# Interface substitutions in a minibinder against a DUF1033 protein

The binder covers a surface of the DUF1033 domain-containing protein from Priestia koreensis where aromatic and aliphatic side chains lie among acidic ones. One stretch of loop and short helix presents tryptophan, tyrosine and leucine, while a second segment contributes cysteines and further nonpolar and acidic residues.

Target sequence: MEKGWTIYVAKEDCEPWYFLSDWQDQITSELSFDEKEAALARYVELVNEYKAQYPESKHKNYSLYSFWNKDEEVYCEACEDYLQVFHSIRLQHDGELYDVQGDDQALQYIMQSVKN

Starting binder, 70 residues: MSILEELIRIARLAKRENYSKRQTKHVMKRQAYKFIRRNFSDPETVRILTELFDELVDFIIEIYFPDEDN

In silico complex, binder last:
């Protein structure tokens, strides 16, 4: 069981909220933290960096962001076609997506700190 | 979770979220292919299962997106 706070960055070929059985194979960066406040600060920093880099983004429950550019695609041999590339950033605590909605302090921090 | 359960979950989620039929079918085919290649190495078996899963994906997608173009 994973302990503490983890931020995963992934490069995926579908929206991250599918939670496909193999999603972990697509992780490109893993950042670990003992302290919640450090994890939240780094998470917001990364989300803001990606918002500046990609014209499109969406989130689910503030703990999972997806970023994309329509021009970035990857070929799918099984599909004989191209798939949209999505970059995702996930905030996890003890091996599970963090329930930001159940933590008013974290929710307020993220809402105030993530740029529009 | 079995591969069949995952394919159905993908289609159901995609329908609920109003995702495109085409993109959903592609995600399902990719997952099926990964499952096949992870579990089988014989080229003839892979070929047969790919064709079977292509038909299965087409069947499942029409249950959730019956009147939509790909």
């Amino acid at each position: 069981m994973e302990k503490g706070w983890t931020i995963y960055v992934a490069k995926e070929d579908c929206e991250p909220w599918y939670f496909l059985s193999d999603w972990q194979d697509q992780i490109t960066s893993e950042l670990s933290f003992d302290e919640k406040e450090a994890a939240l600060a780094r998470y917001v920093e990364l989300v803001n960096e990606y918002k500046a880099q990609y014209p499109e983004s969406k989130h689910k429950n503030y703990s999972l962001y997806s970023f994309w550019n329509k021009d970035e695609e990857v070929y799918c041999e099984a599909c004989e076609d191209y798939l949209q590339v999505f970059h995702s950033i996930r905030l996890q605590h003890d091996g599970e997506l963090y329930d930001v909605q159940g933590d008013d302090q974290a929710l307020q921090y993220i809402m105030q700190s993530v740029k529009n | 979770m079995s591969i069949l359960e995952e394919l159905i979950r993908i289609a159901r989620l995609a329908k609920r979220e109003n995702y495109s039929k085409r993109q959903t079918k592609h995600v399902m085919k990719r997952q099926a292919y990964k499952f096949i290649r992870r579990n089988f190495s014989d080229p003839e078996t892979v070929r047969i299962l790919t064709e079977l899963f292509d038909e299965l994906v087409d069947f499942i997608i029409e249950i959730y997106f019956p009147d939509e173009d790909n």

In the starting design, binder helix 1 and the following loop lie mainly against target W17 through S21. Helix 2 reaches target D13, C14, L20 and D22, as well as the segment from C76 to L83.

Every structure and binding outcome here comes from computation rather than experiment. Each mutant is built on and compared with the baseline, the best design up to that point.

## 1. E6T

With E6T in place, the binder is predicted to underperform the baseline. Binder E6, in helix 1, rests against target S21 and hydrogen-bonds to its side chain and backbone. Threonine only grazes target L20, and binder R9 loses its hydrogen bond to the backbone of target F19. The shorter side chain probably cannot reach the serine, and E6 is retained.

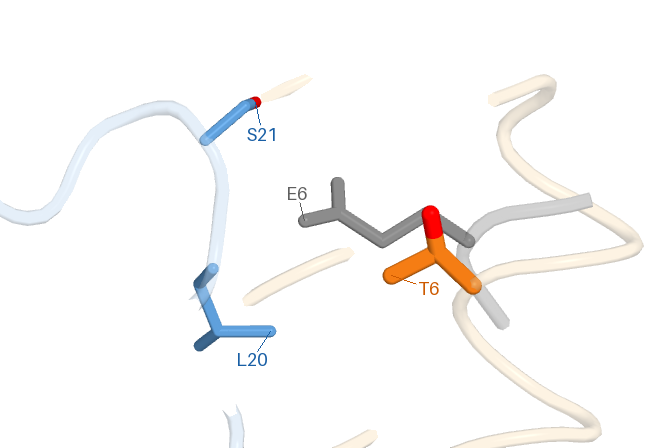
E6T beside target L20 and S21, with the old side chain in gray, the new one in orange and target residues in blue. Each close-up shows one of several predicted models, with close polar atoms joined by dashes; only those that persist from model to model count as bonds in the text.

## 2. Y19N

With Y19N in place, the modelled binder appears to match the baseline. Binder Y19, in the loop after helix 1, lies against target E15, W17 and Y18 and hydrogen-bonds to W17. Asparagine instead hydrogen-bonds to target E15 and Y18, while binder E17 gains a salt bridge to target K58. These polar contacts may offset the lost packing. The substitution is not adopted.

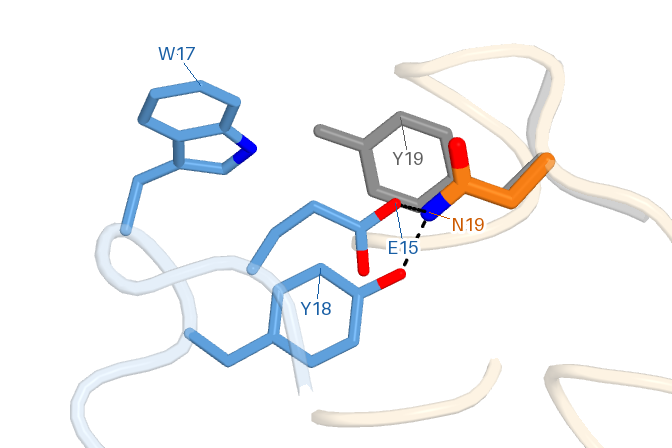
Y19N with target E15, W17 and Y18.

## 3. R22S

For R22S, the predicted outcome is essentially unchanged affinity. Binder R22, in helix 2, forms a salt bridge with target D81, whereas serine makes no lasting contact. Elsewhere, binder Y33 gains a hydrogen bond to target E77, and binder E6 sits near the like charge of target D22. The bridge seems dispensable here, but the baseline stays as it is.

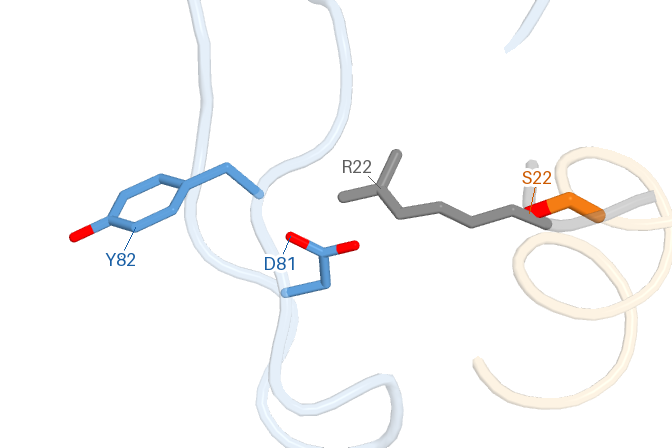
R22S with target D81 and Y82.

## 4. Y19F

The complex with the Y19F mutant is predicted to be tighter than that with the baseline. Phenylalanine stays against target W17 and Y18, giving up the hydrogen bond to W17 and the contact with target E15. Binder T24 now also meets target Y18. Removing the hydroxyl may let the ring and its neighbours settle better on this aromatic patch. Y19F is carried forward.

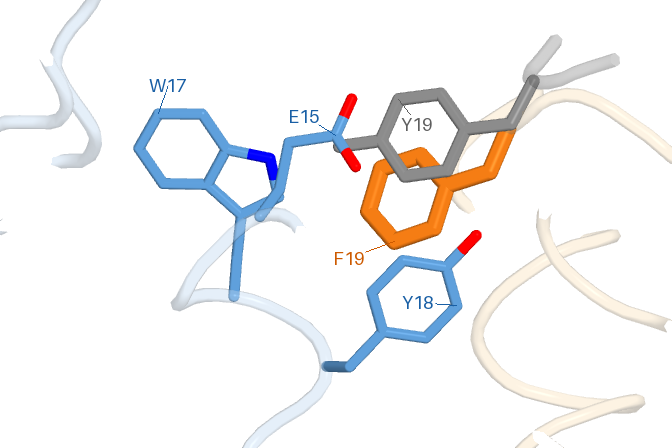
Y19F with target E15, W17 and Y18.

## 5. R9Y

The R9Y mutant's computed binding parallels the baseline. Binder R9, in helix 1, hydrogen-bonds to the backbone of target Y18 and F19. Tyrosine keeps the former bond and leans on target Y18 and L20. Among other shifts, binder R30 gains a salt bridge to target D22, while binder T24 and V27 lose contact with target Y18. Gains and losses plausibly cancel, and R9 stays.

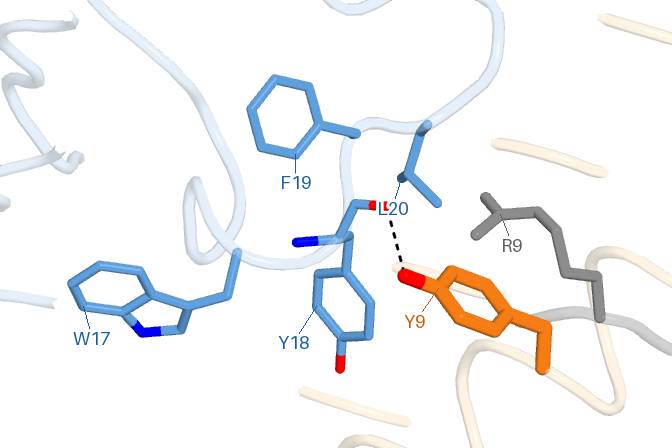
R9Y with target W17, Y18, F19 and L20.

## 6. E6D

The model suggests that E6D leaves affinity far lower than before. Aspartate preserves the charge but is a methylene shorter, and it merely brushes target S21 where glutamate forms hydrogen bonds. Binder T24 also loses its packing against target Y18. Together with E6T, this suggests that position 6 needs reach, which charge alone cannot replace. The substitution is discarded.

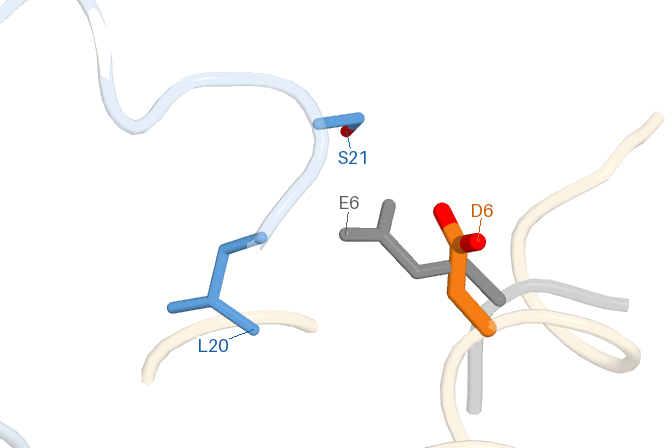
E6D with target L20 and S21.

## 7. R30M

With R30M in place, the binder is predicted to outperform the baseline by a wide margin. Binder R30, in helix 2, forms a salt bridge with target D13 and touches target C76. Methionine lies against D13 instead, and binder R38 gains packing against target D22. A flexible, uncharged chain may be cheaper to bury here, although the contacts alone do not explain so large a gain. R30M joins the baseline.

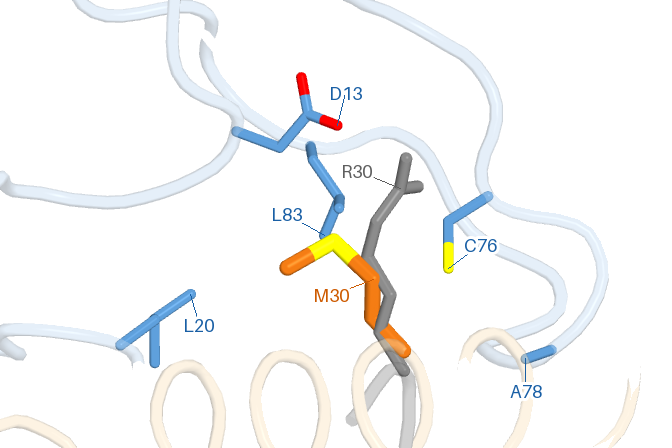
R30M with target D13, L20, C76, A78 and L83.

## 8. K25R+K34R

With K25R+K34R in place, the binder appears to equal the baseline in predicted affinity. Both helix 2 substitutions conserve positive charge. Binder position 25 has no persistent target contact with either side chain, while position 34 moves its salt bridge from target D22 to D13, apparently an even exchange. Neither substitution is kept.

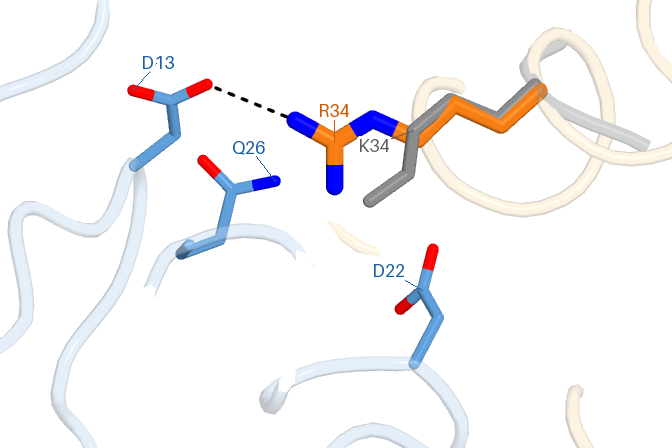
K34R with target D13, D22 and Q26.

## 9. F19P+R38K

For F19P+R38K, the prediction is a large loss of affinity. Proline in the binder loop scarcely reaches target Y18, where phenylalanine covers both W17 and Y18, and binder Q23 and T24 also lose their packing on that tyrosine. In helix 2, lysine gives up the salt bridges of binder R38 to target D22 and D25. Uncovering the aromatic patch is a plausible cause, but this pair alone cannot assign responsibility. Both substitutions are dropped.

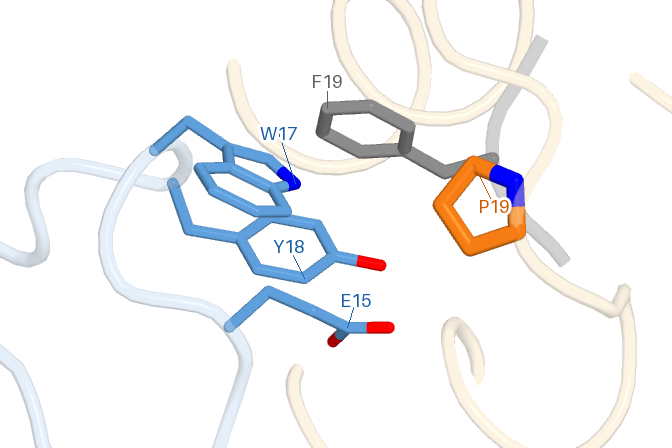
F19P with target E15, W17 and Y18.

## 10. D54L

The complex with the D54L mutant is modelled as about as tight as that with the baseline. Binder D54, in helix 3, only skims target A78, and leucine makes fuller contact. Binder K29 also meets target C79, and binder T24 adds a backbone hydrogen bond to target Y18. The contacts do not explain why these additions bring no clear benefit. D54 remains.

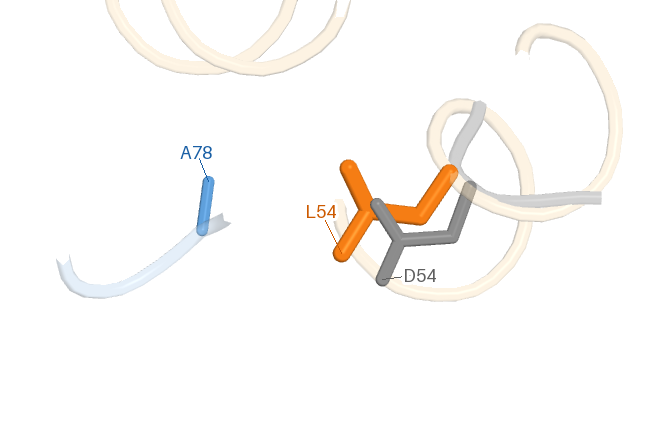
D54L with target A78.

## 11. Q31D

The Q31D mutant's predicted binding falls far below the baseline. Binder Q31, in helix 2, lies on target L20 and hydrogen-bonds to target D22. Aspartate retains the leucine contact but sets a negative charge beside D22, probably turning attraction into repulsion. Binder Q23 and T24 also lose contacts with target Y18, and new contacts with target E15 and C76 evidently do not compensate. Q31 is retained.

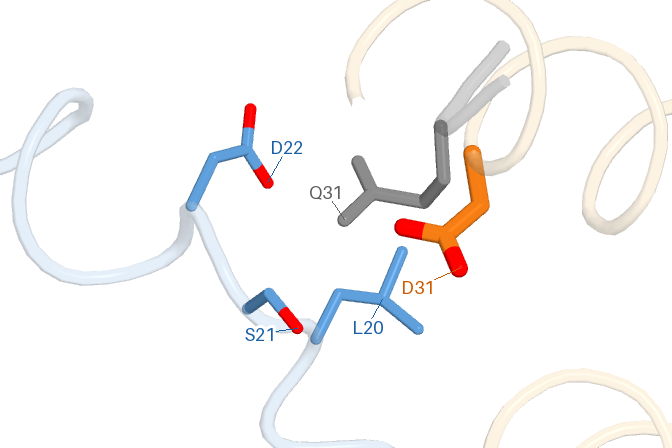
Q31D with target L20, S21 and D22.

## 12. Q31Y+R38N

The model suggests that Q31Y+R38N lowers affinity. Binder Y31 rests on target L20 and D22 and hydrogen-bonds to target S21 in place of D22. Binder N38 loses arginine's salt bridges to target D22 and D25. Although binder M30 gains contact with target L83, both substitutions remove polar partners of D22, so either could account for the decline. Neither is carried forward.

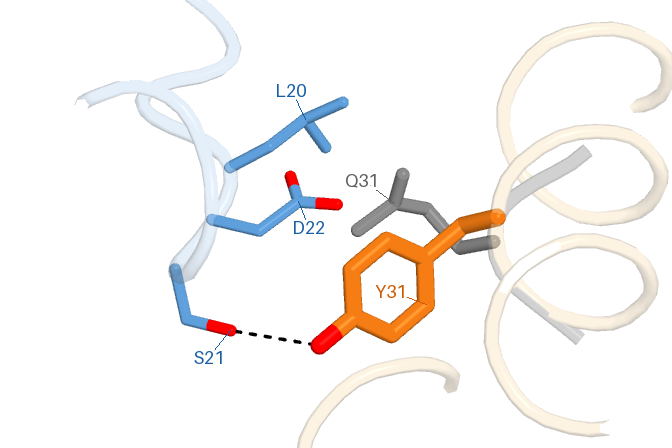
Q31Y with target L20, S21 and D22.

## 13. T24M+K34R

With T24M+K34R in place, the binder is expected to underperform the baseline. Binder T24, in helix 2, sits against target Y18 and hydrogen-bonds to it, whereas the longer methionine lacks a hydroxyl and hardly touches it. Binder Q23 shifts from target Y18 to E15, and binder R34 again pairs with target D13 instead of D22. A poorer fit around Y18 may be responsible. The pair is set aside.

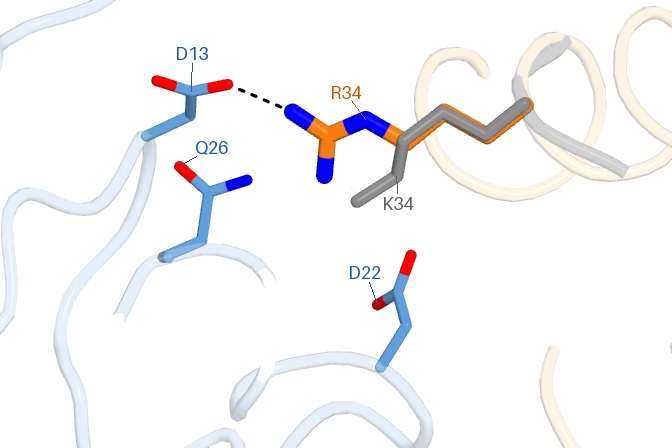
K34R, from the T24M+K34R mutant, with target D13, D22 and Q26.

## 14. K34R

With K34R alone, the modelled binder appears to match the baseline. The salt bridge moves from target D22 to D13, suggesting that either acidic partner serves. This points to T24M as the likely source of the loss in mutant 13. The baseline keeps K34.

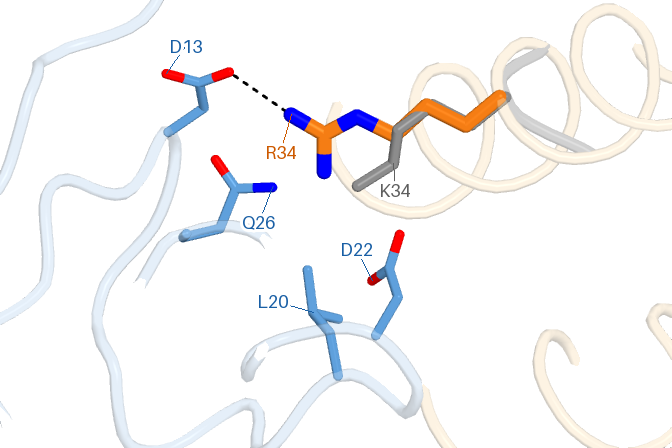
K34R with target D13, L20, D22 and Q26.

## 15. R38K

For R38K, the predicted outcome is no appreciable change in affinity. Lysine gives up arginine's salt bridges to target D22 and D25 and keeps only a glancing contact with D25. Those bridges therefore seem to add little, perhaps because water competes for the charges, which implicates F19P in the large loss of mutant 9. R38 stays.

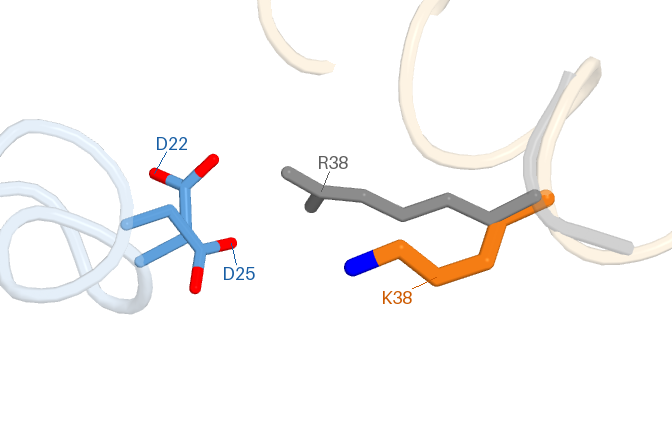
R38K with target D22 and D25.

## 16. H26K+Y33M

The complex with the H26K+Y33M mutant is computed to be tighter than that with the baseline. In binder helix 2, K26 preserves histidine's packing against target C79, D81 and L83, adding a salt bridge to D81 and a hydrogen bond to the backbone of target Y82. Binder M33 covers target A78, as tyrosine does. Binder Q23 also engages target E15, and binder M30 reaches target L83. Lysine's nonpolar stem and charged tip plausibly suit this mixed site, but neither substitution is tested alone. Both are carried forward.

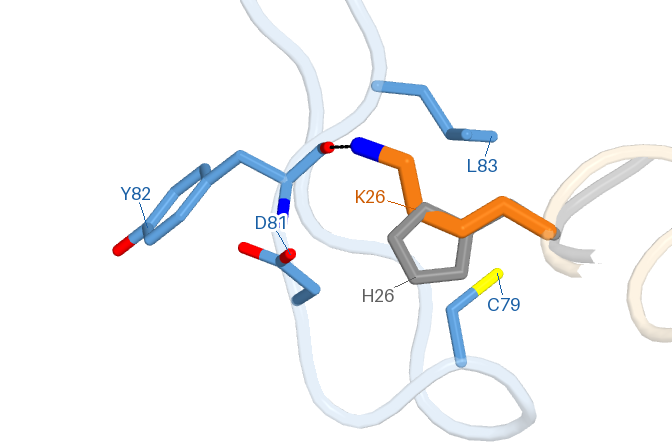
H26K with target C79, D81, Y82 and L83.

## 17. E6K+K26H

The E6K+K26H mutant's predicted binding falls far short of the baseline. The binder cannot be placed reliably on the target, so its new contacts are unknown. E6K reverses the charge of the residue that hydrogen-bonds to target S21, while K26H removes the lysine paired with target D81. Either or both could contribute, and neither is kept.

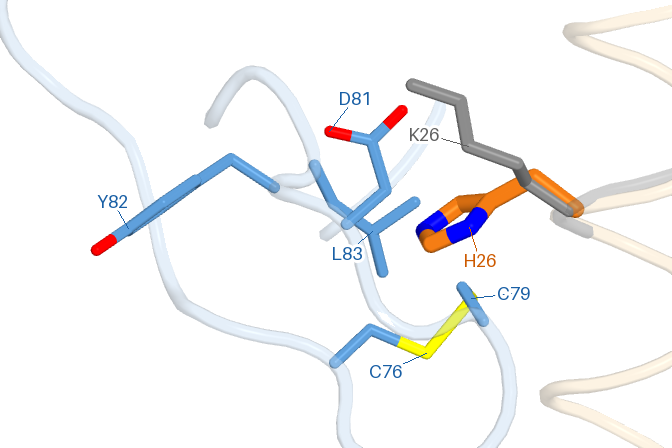
K26H with target C76, C79, D81, Y82 and L83, with the mutant laid onto the earlier design's pose.

## 18. E6A+K34E

The model suggests that E6A+K34E leaves affinity much lower than before. Binder A6 loses the hydrogen bonds to target S21, and binder E34 replaces a salt bridge to target D22 with a nearby like charge. Binder R9 and Q23 also lose contacts, though others appear, including a bridge from binder E17 to target K60. Lost hydrogen bonding and repulsion are both plausible causes and cannot be separated here. The baseline is unchanged.

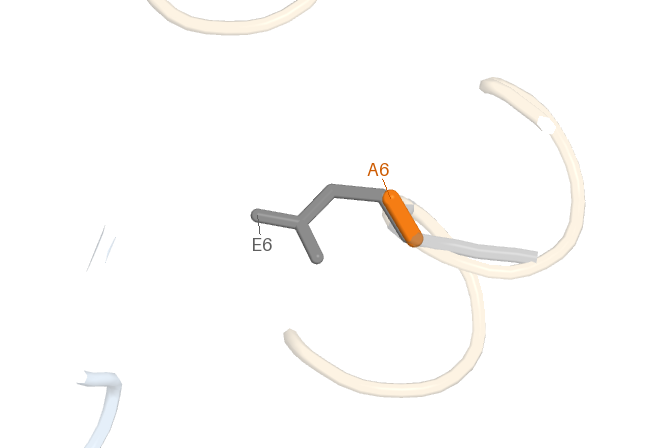
E6A, with the old binder laid onto the new pose and no target residue near enough to be drawn.

## 19. Q23R+Q31I

With Q23R+Q31I in place, the binder is predicted to trail the baseline. Binder Q23, in helix 2, hydrogen-bonds to target E15 and lies against E15 and Y18; arginine trades this for a salt bridge to E15. Binder I31 still touches target L20 but cannot hydrogen-bond to target D22, and binder V27 loses its contact with L20. The new bridge apparently does not cover these combined losses. Neither substitution is adopted.

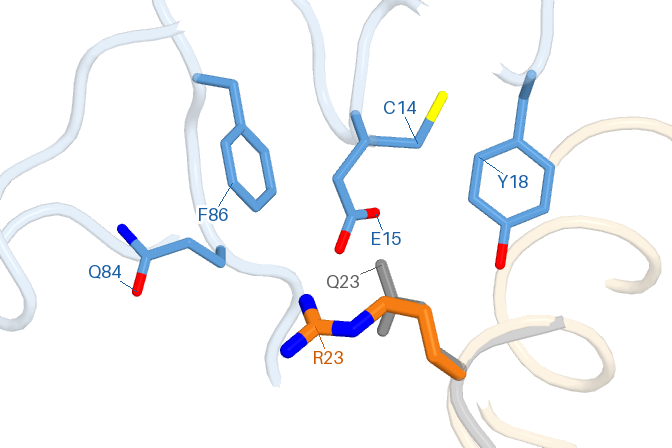
Q23R with target C14, E15, Y18, Q84 and F86.

## Final design and the target's preferences

The best design is Y19F+H26K+R30M+Y33M. It is predicted to bind far better than the starting design, and its interface is modelled with confidence.

Final binder: MSILEELIRIARLAKRENFSKRQTKKVMKMQAMKFIRRNFSDPETVRILTELFDELVDFIIEIYFPDEDN

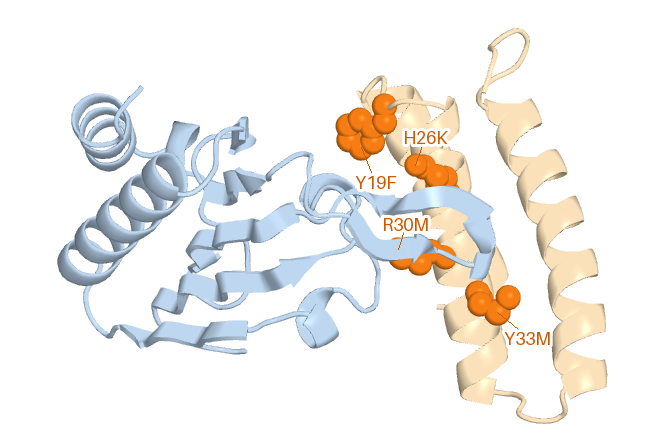
The whole final complex, with the target in pale blue, the binder in pale orange and side chains that differ from the start as orange spheres.

Along target W17 through S21, the predictions favor nonpolar packing supported by well-placed hydrogen bonds. Binder position 6 does best with glutamate, which is long enough to bond to target S21. Phenylalanine is preferred at binder position 19, with binder I10, L13, Q23, T24 and V27 also surrounding target Y18.

On helix 2, the predictions favor uncharged methionine at position 30, and lysine at 26 together with methionine at 33, the latter pair facing target A78 through L83. Glutamine suits binder position 31, where it both touches target L20 and hydrogen-bonds to target D22. Binder position 34 accepts lysine or arginine, and the salt bridges from binder R22 and R38 each appear dispensable.

In the binder, the predictions argue against shortening position 6 or placing aspartate at 31. Less directly, the paired substitutions caution against proline at 19, methionine at 24 and possibly a negative charge at 34. Although the surface is acidic, side-chain reach and fit appear to be better guides to predicted affinity than salt bridges alone.